The target is RNA polymerase subunit sigma-24 from Actinomycetes: MGRYWEPLLETVVRERYPALLARATLLVRDRHAAEDLVQDAVVSAFAGRARFTSADHAEAYVRRAIVSRFIDGSRRRGRESAALARVAAEPVPDGADPADRGLAFELECALAALAPRERACVVLRHLDDLSVRETAEVLGLSEGAVKRYVSDGVRTLSAHLDVSVPSDDATTVLLTVNEVPRDA

The starting design is a 65-residue minibinder: MSRPEIAFKIRARVLLSGVSDKEERREILDRLAERFIRFYARNGEEEAIETVRRLYERYRERIER

Structure prediction before any mutation:
């Protein structure tokens, strides 16, 4: 008990941080806000009364804490600046060339179009594979509310992530080409 | 879980949500995988390509069941 925290904390910070950061970025698009969210969730998890039996246990706990803290922060920010909350939901331009941004960034931007509860529900349901019941427990919502938030969130995401481009058979060719060894 | 894995997984699950026709699900998944693989191939990210390929095969098998 007790002193075993230090090795687990070290593992989470050194080995699991990139995954935790990637998750936080789904919720808040600003990179620094995402880093702060992860740091706060990690500190809270290890400073609290929760005890972890493994790095996987600790990481899973922190993943859920990130979502819970995101929701709490959104409520606080919303009460503070209701009008600014709408503006803050806009995609944050970085300095990068849009052509170089990448597919993960596109997902992050699409998720930013969702209301905070919709975004949280979609992440827990479709990334963490939590059931409707488990998601409701984490967020303190009814199962009906979770179903509604997920349905609305998925509808919005589908509109932003539409892949209705005419099909071509490059998918099969690209998969085959990528199996051919390249010169090392 | 890596960023390529997260991005592909959520996109696949969202875009396939509410789509029951197997042929349509297959076409959506194929186009999604093509887009991801083309992007990562252009950038020389071979680990990301392998990740997408593994997820694609897994989801494709689930569609066929």
């Amino acid at each position: 008990m007790g002193r075993y925290w230090e090795p687990l904390l070290e593992t989470v910070v050194r080995e699991r941080y990139p995954a935790l950061l990637a998750r936080a970025t789904l919720l808040v698009r600003d990179r620094h806000a995402a880093e702060d969210l992860v740091q706060d969730a990690v500190v809270s998890a290890f400073a609290g009364r929760a005890r972890f039996t493994s790095a996987d246990h600790a990481e899973a706990y922190v993943r859920r804490a990130i979502v819970s803290r995101f929701i709490d922060g959104s409520r606080r920010r919303g009460r503070e600046s209701a009008a600014l909350a709408r503006v803050a939901a806009e995609p944050v331009p970085d300095g990068a060339d849009p052509a170089d941004r990448g597919l993960a960034f596109e997902l992050e931007c699409a998720l930013a179009a969702l209301a905070p509860r919709e975004r949280a529900c979609v992440v827990l349901r479709h990334l963490d594979d939590l059931s409707v019941r488990e998601t409701a427990e984490v967020l303190g919502l009814s199962e009906g509310a979770v179903k509604r938030y997920v349905s609305d969130g998925v509808r919005t995401l589908s509109a932003h992530l539409d892949v209705s481009v005419p099909s071509d058979d490059a998918t099969t060719v690209l998969l085959t080409v990528n199996e051919v060894p390249r010169d090392a | 879980m890596s960023r390529p894995e997260i991005a592909f997984k959520i996109r696949a699950r969202v875009l396939l949500s509410g789509v029951s026709d197997k042929e349509e699900r297959r076409e959506i998944l194929d186009r999604l995988a093509e887009r991801f693989i083309r992007f990562y191939a252009r950038n020389g990210e071979e680990e990301a390509i392998e990740t997408v390929r593994r997820l694609y095969e897994r989801y494709r098998e689930r569609i066929e069941r």

The site is largely helical, with hydrophobic target residues such as Leu26, Leu103, Leu107, Leu127 and Val154 alongside the acidic Glu106, Glu108 and Asp129. The binder's first helix makes most of the contact, while its second covers target Leu103. All structures and outcomes here are computed predictions, not measurements.

## Variant 1: helices 2 and 3

The binder changes are Glu34 to Met, Ile37 to Phe, Arg38 to Thr and Ile49 to Gln. Glu34 rests on target Ala170 and Leu174, Ile37 and Arg38 graze that stretch, and Ile49 has no lasting contact. Predicted binding is weaker than for the start. The binder cannot be placed reliably, so the cause is unclear.

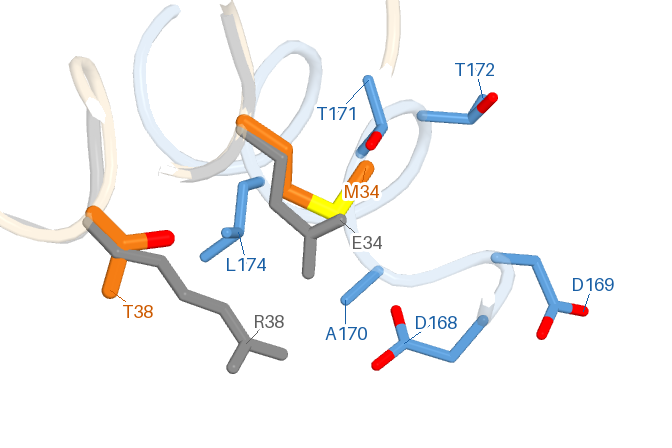
Glu34 to Met and Arg38 to Thr, overlaid on the earlier pose near target Ala170 and Leu174, with old side chains gray, new ones orange and target residues blue. The close-ups each come from a single predicted structure, whose polar contacts are dashed; a bond that most other predictions lack is treated as absent in the text.

## Variant 2: around the first loop

Leu15 to Ile and Ser17 to Ala come with Arg31 to Thr and Glu34 to Val. Leu15 sits on target Val163, Arg31 brushes Val163 and Val165, and Glu34 meets Ala170 and Leu174; Ser17 has no regular partner. The modelled interface deteriorates, leaving no dependable pose to explain why.

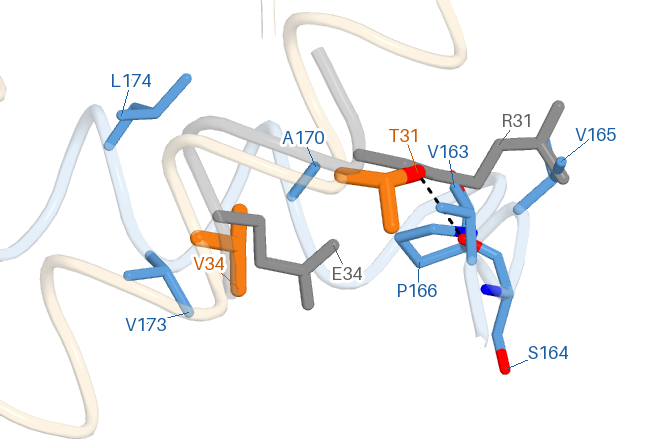
Glu34 to Val and Arg31 to Thr near target Val163, Val165, Ala170 and Leu174.

## Variant 3: two tyrosines

In helix 1, Ile6 to Tyr and Ala7 to Tyr alter neighbours: Ile6 lies against target Ala22, Leu26 and Leu127, and Ala7 against Ala104. Predicted binding weakens. The rings may be too bulky here, though the binder's placement is too uncertain to tell.

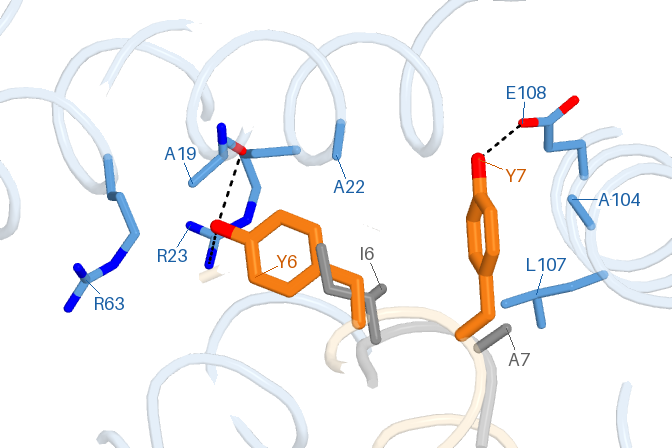
Ile6 to Tyr and Ala7 to Tyr beside target Ala22, Arg23 and Ala104.

## Variant 4: positions 13 and 39

Arg13 to Asn shortens a residue that touches target His126 and forms a salt bridge with Asp129. Phe39 to Trp enlarges a helix 2 ring lying on target Gly102 and Leu103. The modelled interface improves, and this becomes the running best. Asn13 hydrogen-bonds to the target's His126 backbone, while Trp39 extends to Asp100. Either the new bond or the broader ring could outweigh the lost salt bridge.

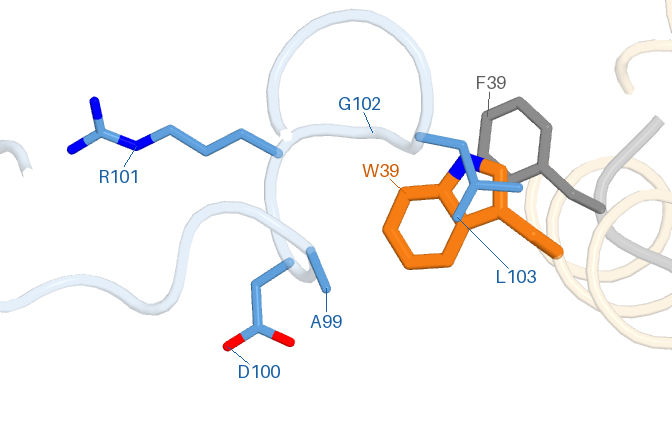
Phe39 to Trp beside target Asp100, Gly102 and Leu103.

## Variant 5: a hydroxyl at 36

Phe36 to Tyr modifies another helix 2 ring on target Leu103. Predicted binding is weaker than for the running best. Tyr36 keeps that contact, but the binder shifts, separating its Arg3 from target Ala104 and its Arg31 from Val165. The hydroxyl may be awkward to accommodate in this setting.

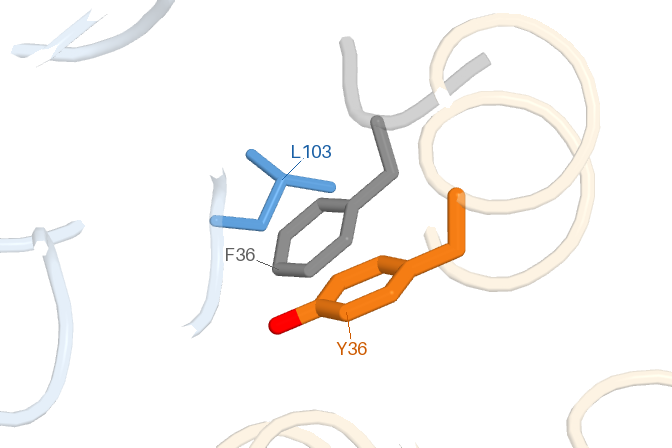
Phe36 to Tyr beside target Leu103.

## Variant 6: helices 1 and 2

This variant combines Ile10 to His, Val14 to Tyr, Arg31 to Ile and Tyr40 to Val. On the target, Ile10 contacts Leu107 and Leu127, Val14 meets Val154, Arg31 meets Val165, and Tyr40 skims Leu103 and Ala104. The modelled interface deteriorates sharply. No trustworthy pose emerges, but polarity at 10 and bulk at 14 could both disturb hydrophobic packing.

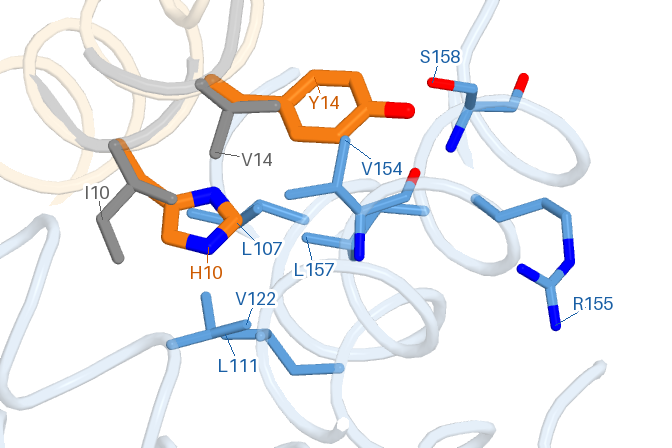
Ile10 to His and Val14 to Tyr, overlaid on the earlier pose near target Leu107, Leu111 and Val154.

## Variant 7: an amide at 6

Ile6 to Gln alone replaces a side chain resting on target Leu26 and Leu127. Predicted binding is much stronger, and the change is carried forward. Gln6 keeps both leucine contacts and hydrogen-bonds to the backbone of target Ala22. Its methylenes probably preserve the packing while its amide adds a polar anchor.

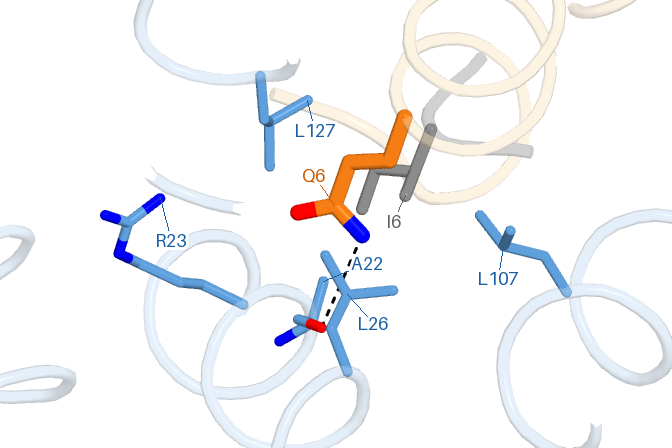
Ile6 to Gln among target Ala22, Leu26 and Leu127.

## Variant 8: positions 15 and 34

Leu15 to Met alters the contact with target Val163, and Glu34 to Gln that with Ala170 and Val173. Predicted binding is essentially unchanged, so neither is kept. Met15 finds no stable partner and Gln34 only grazes the target, suggesting that the old contacts contribute little.

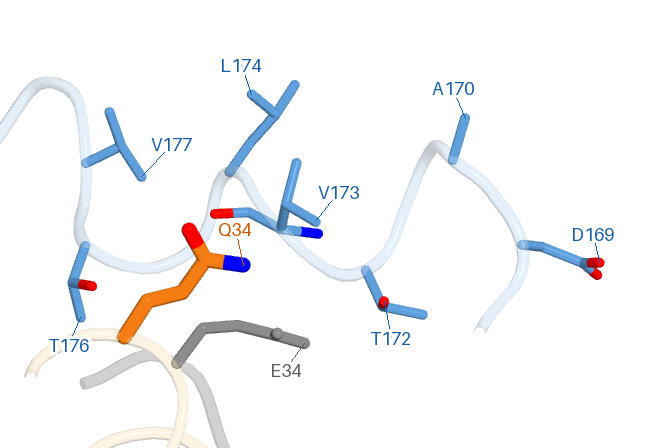
Glu34 to Gln near target Thr172, Val173 and Leu174.

## Variant 9: position 36 with Gln6 present

Phe36 to Tyr is now made in the design carrying Gln6, where Phe36 still lies on target Leu103. The modelled interface deteriorates. Tyr36 holds that contact and binder Val14 gains target Leu157, so the contacts do not explain the decline.

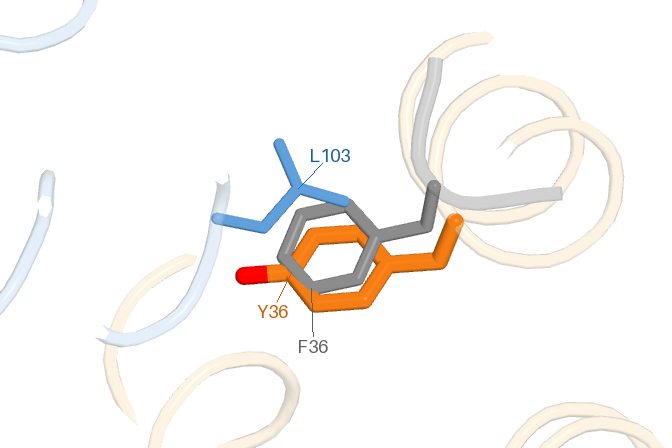
Phe36 to Tyr next to target Leu103.

## Variant 10: glutamine and arginines

The changes are Gln6 to Val, Arg11 to Tyr, Arg31 to Tyr and Arg35 to Lys. Gln6 bonds to the target's Ala22 backbone, Arg11 and Arg35 both pair with target Glu106 and make backbone hydrogen bonds, and Arg31 touches target Val165 and Ser167. Predicted binding is far weaker. The pose is uncertain, but dismantling so much of the polar network is a plausible cause.

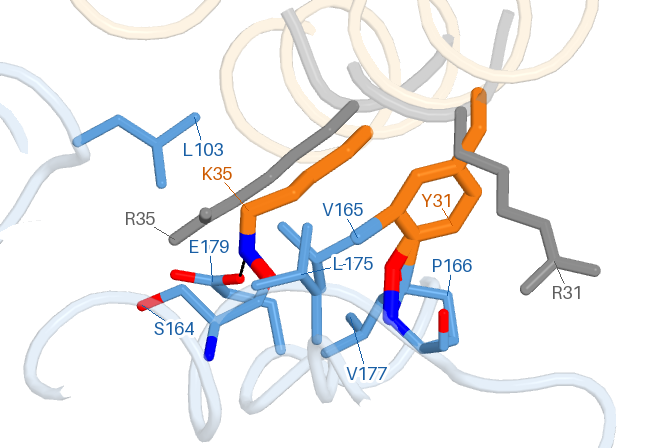
Arg35 to Lys and Arg31 to Tyr near target Leu103, Val165 and Pro166.

## Variant 11: all three helices

Ile10 to Leu accompanies Glu34 to Trp, Arg35 to His and Arg60 to Leu. Ile10 touches target Leu107 and Leu127, Glu34 meets Ala170 and Val173, and Arg35 pairs with Glu106; Arg60 has no consistent contact. The result is weaker predicted binding. Leu10 adds target Leu111 and His126, but Trp34 disengages and His35 lacks the salt bridge, a loss that may outweigh the extra packing.

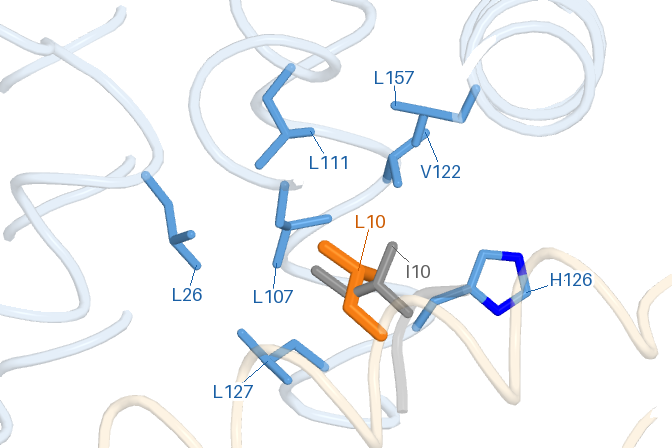
Ile10 to Leu among target Leu107, Leu111, His126 and Leu127.

## Variant 12: aromatic and aliphatic swaps

Arg3 to Tyr joins Ile10 to Leu, Leu32 to Val and Phe36 to Tyr. Arg3 touches target Ala22 and Ala104 and pairs with Glu108. Ile10 sits on target Leu107 and Leu127, and Phe36 on Leu103, while Leu32 makes no persistent contact. The modelled interface improves, and all four changes enter the running best.

Tyr3 hydrogen-bonds to target Glu108 and adds Leu26, and Leu10 trades Leu107 for Leu111. Binder Gln6 switches its hydrogen bonding to target Arg23 and the Ala19 backbone. Since Tyr36 alone is unfavorable, the gain probably comes from refitting helix 1, though no single change can be credited.

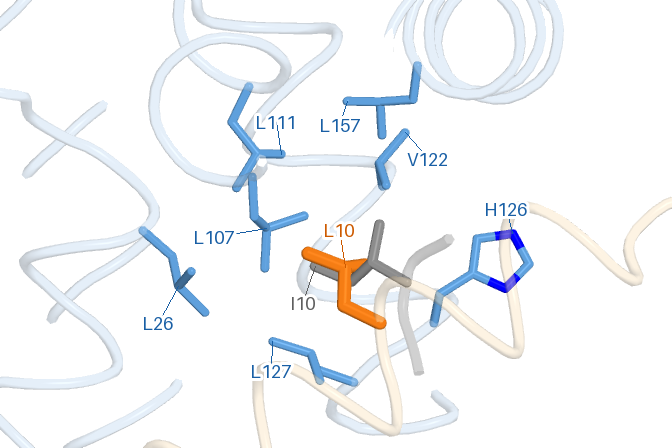
Ile10 to Leu with target Leu107, Leu111 and Leu127.

## Variant 13: positions 13 and 35

Asn13 to Arg restores the original residue beside target His126, while Arg35 to Gly removes a side chain engaging Leu103 and Glu106. Predicted binding becomes much weaker. Arg13 keeps the backbone bond and regains the salt bridge to target Asp129, so the likelier culprit is Gly35, which gives up Glu106 and may loosen helix 2.

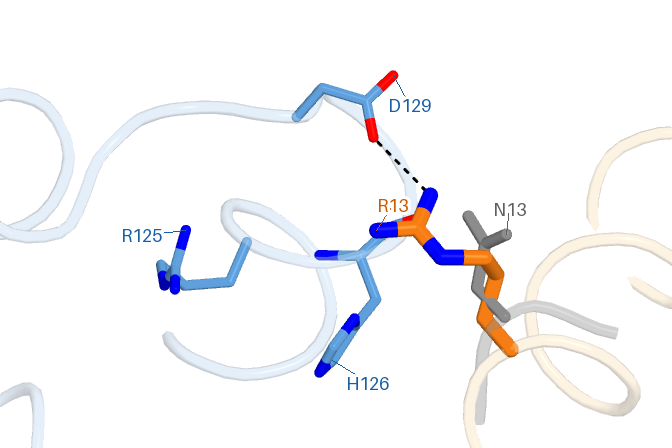
Asn13 to Arg beside target His126 and Asp129.

## Variant 14: early helix 1 and position 36

Here the changes are Tyr3 to Phe, Gln6 to Glu, Lys9 to Tyr and Tyr36 to Pro. On the target, Tyr3 bonds to Glu108, Gln6 to Ala19 and Arg23, and Lys9 to Leu127 and Asp129, while Tyr36 covers Leu103. The modelled interface deteriorates badly. The binder moves, and although Glu6 pairs with target Arg23, the other polar links at these positions vanish. Proline may also distort helix 2.

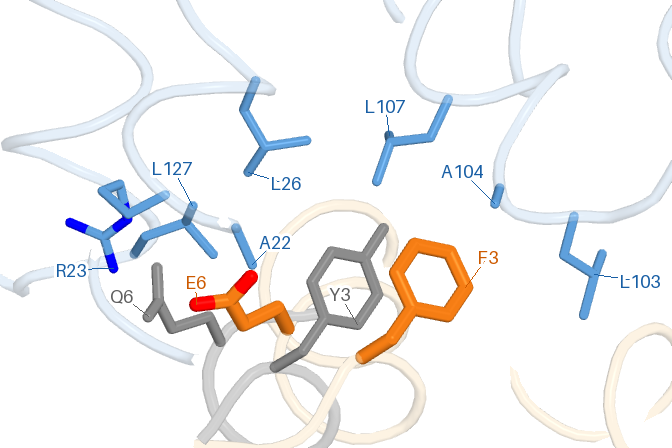
Gln6 to Glu and Tyr3 to Phe near target Arg23, Leu103 and Ala104.

## Variant 15: leucines and glutamines

Leu10 to Gln and Val14 to Leu come with Arg31 to Gln and Trp39 to Leu. Leu10 contacts target Leu111 and Leu127, and Val14 meets Val154 and Leu157. Arg31 brushes target Val165 and Pro166, and Trp39 spans Ala99, Asp100, Gly102 and Leu103. Far weaker predicted binding follows. Without a reliable pose, burying an amide at 10 and losing the broad ring at 39 remain only possible causes.

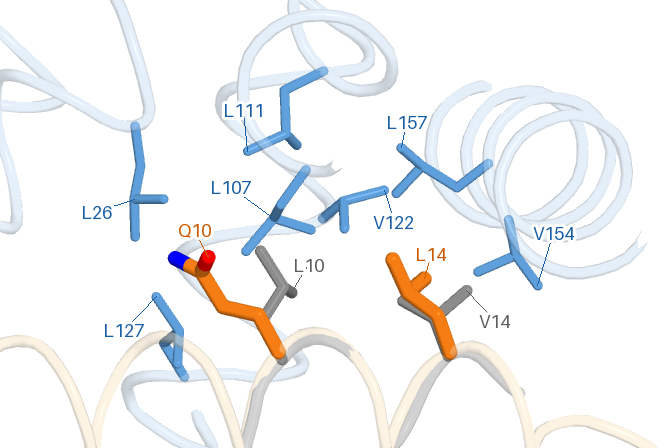
Val14 to Leu and Leu10 to Gln, overlaid on the earlier pose near target Leu111, Leu127, Val154 and Leu157.

## Variant 16: tyrosines and a methionine

This variant makes Gln6 to Tyr, Ser17 to Met, Trp39 to Tyr and Arg42 to Tyr. Gln6 bonds to target Ala19 and Arg23, and Trp39 reaches from Ala99 to Leu103. Ser17 lightly touches target His126 and Val154, as Arg42 does Asp183. The modelled interface deteriorates greatly. Tyr6 and Met17 both lie against the target, but Tyr6 makes no hydrogen bonds and Tyr39 misses Ala99 and Asp100. Added packing apparently cannot repay those losses.

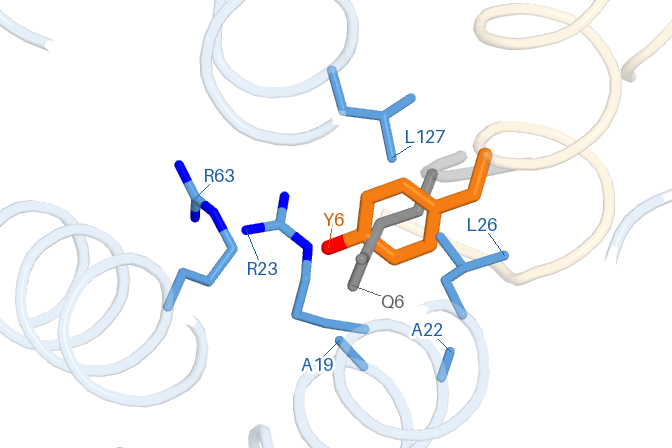
Gln6 to Tyr among target Ala19, Ala22, Arg23 and Leu26.

## Variant 17: the first loop and helix 3

Gly18 to Arg and Glu61 to Ala alter residues with no sustained target contact. The modelled interface holds about level, and the running best stays. Arg18 reaches target Val154 while binder Lys9 loses its packing against Leu127, so gain and loss may cancel.

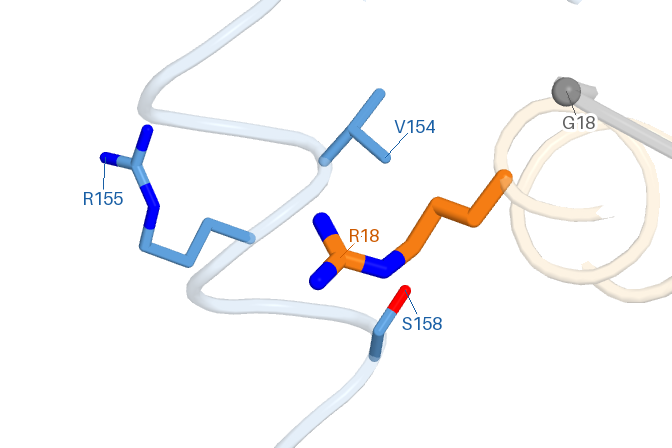
Gly18 to Arg near target Val154, Arg155 and Ser158.

## What the predictions favor

The overall best is variant 12: MSYPEQAFKLRANVLLSGVSDKEERREILDRVAERYIRWYARNGEEEAIETVRRLYERYRERIER

It carries Arg3 to Tyr, Ile6 to Gln, Ile10 to Leu, Arg13 to Asn, Leu32 to Val, Phe36 to Tyr and Phe39 to Trp. Its interface is modelled with confidence, and predicted binding is much stronger than at the start.

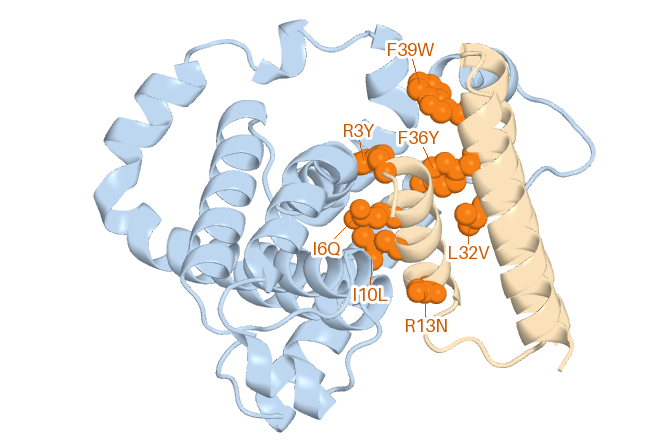
The whole final complex, with the target pale blue, the binder pale orange and side chains that differ from the start as orange spheres.

The predictions favor a first helix that combines aliphatic packing with polar anchors. Binder Leu10 and Val14 cover target Leu111, Leu127, Val154 and Leu157. Gln6, the only change shown to help on its own, both packs and hydrogen-bonds. Binder Tyr3 and Asn13 bond to target Glu108 and the His126 backbone, and Lys9 and Arg11 supply positive charge for Asp129 and Glu106. On helix 2, the favored arrangement has Arg35 sharing target Glu106, a broad ring at 39, and an aromatic at 36 over Leu103, where Phe outperforms Tyr in direct comparisons.

Variants fare poorly when they remove the basic residues' salt bridges, put polar groups at 10, enlarge 14, replace Gln6, shrink Trp39, or introduce glycine or proline into helix 2. These changes all come in combinations, so their individual costs are uncertain, but the predictions favor avoiding them.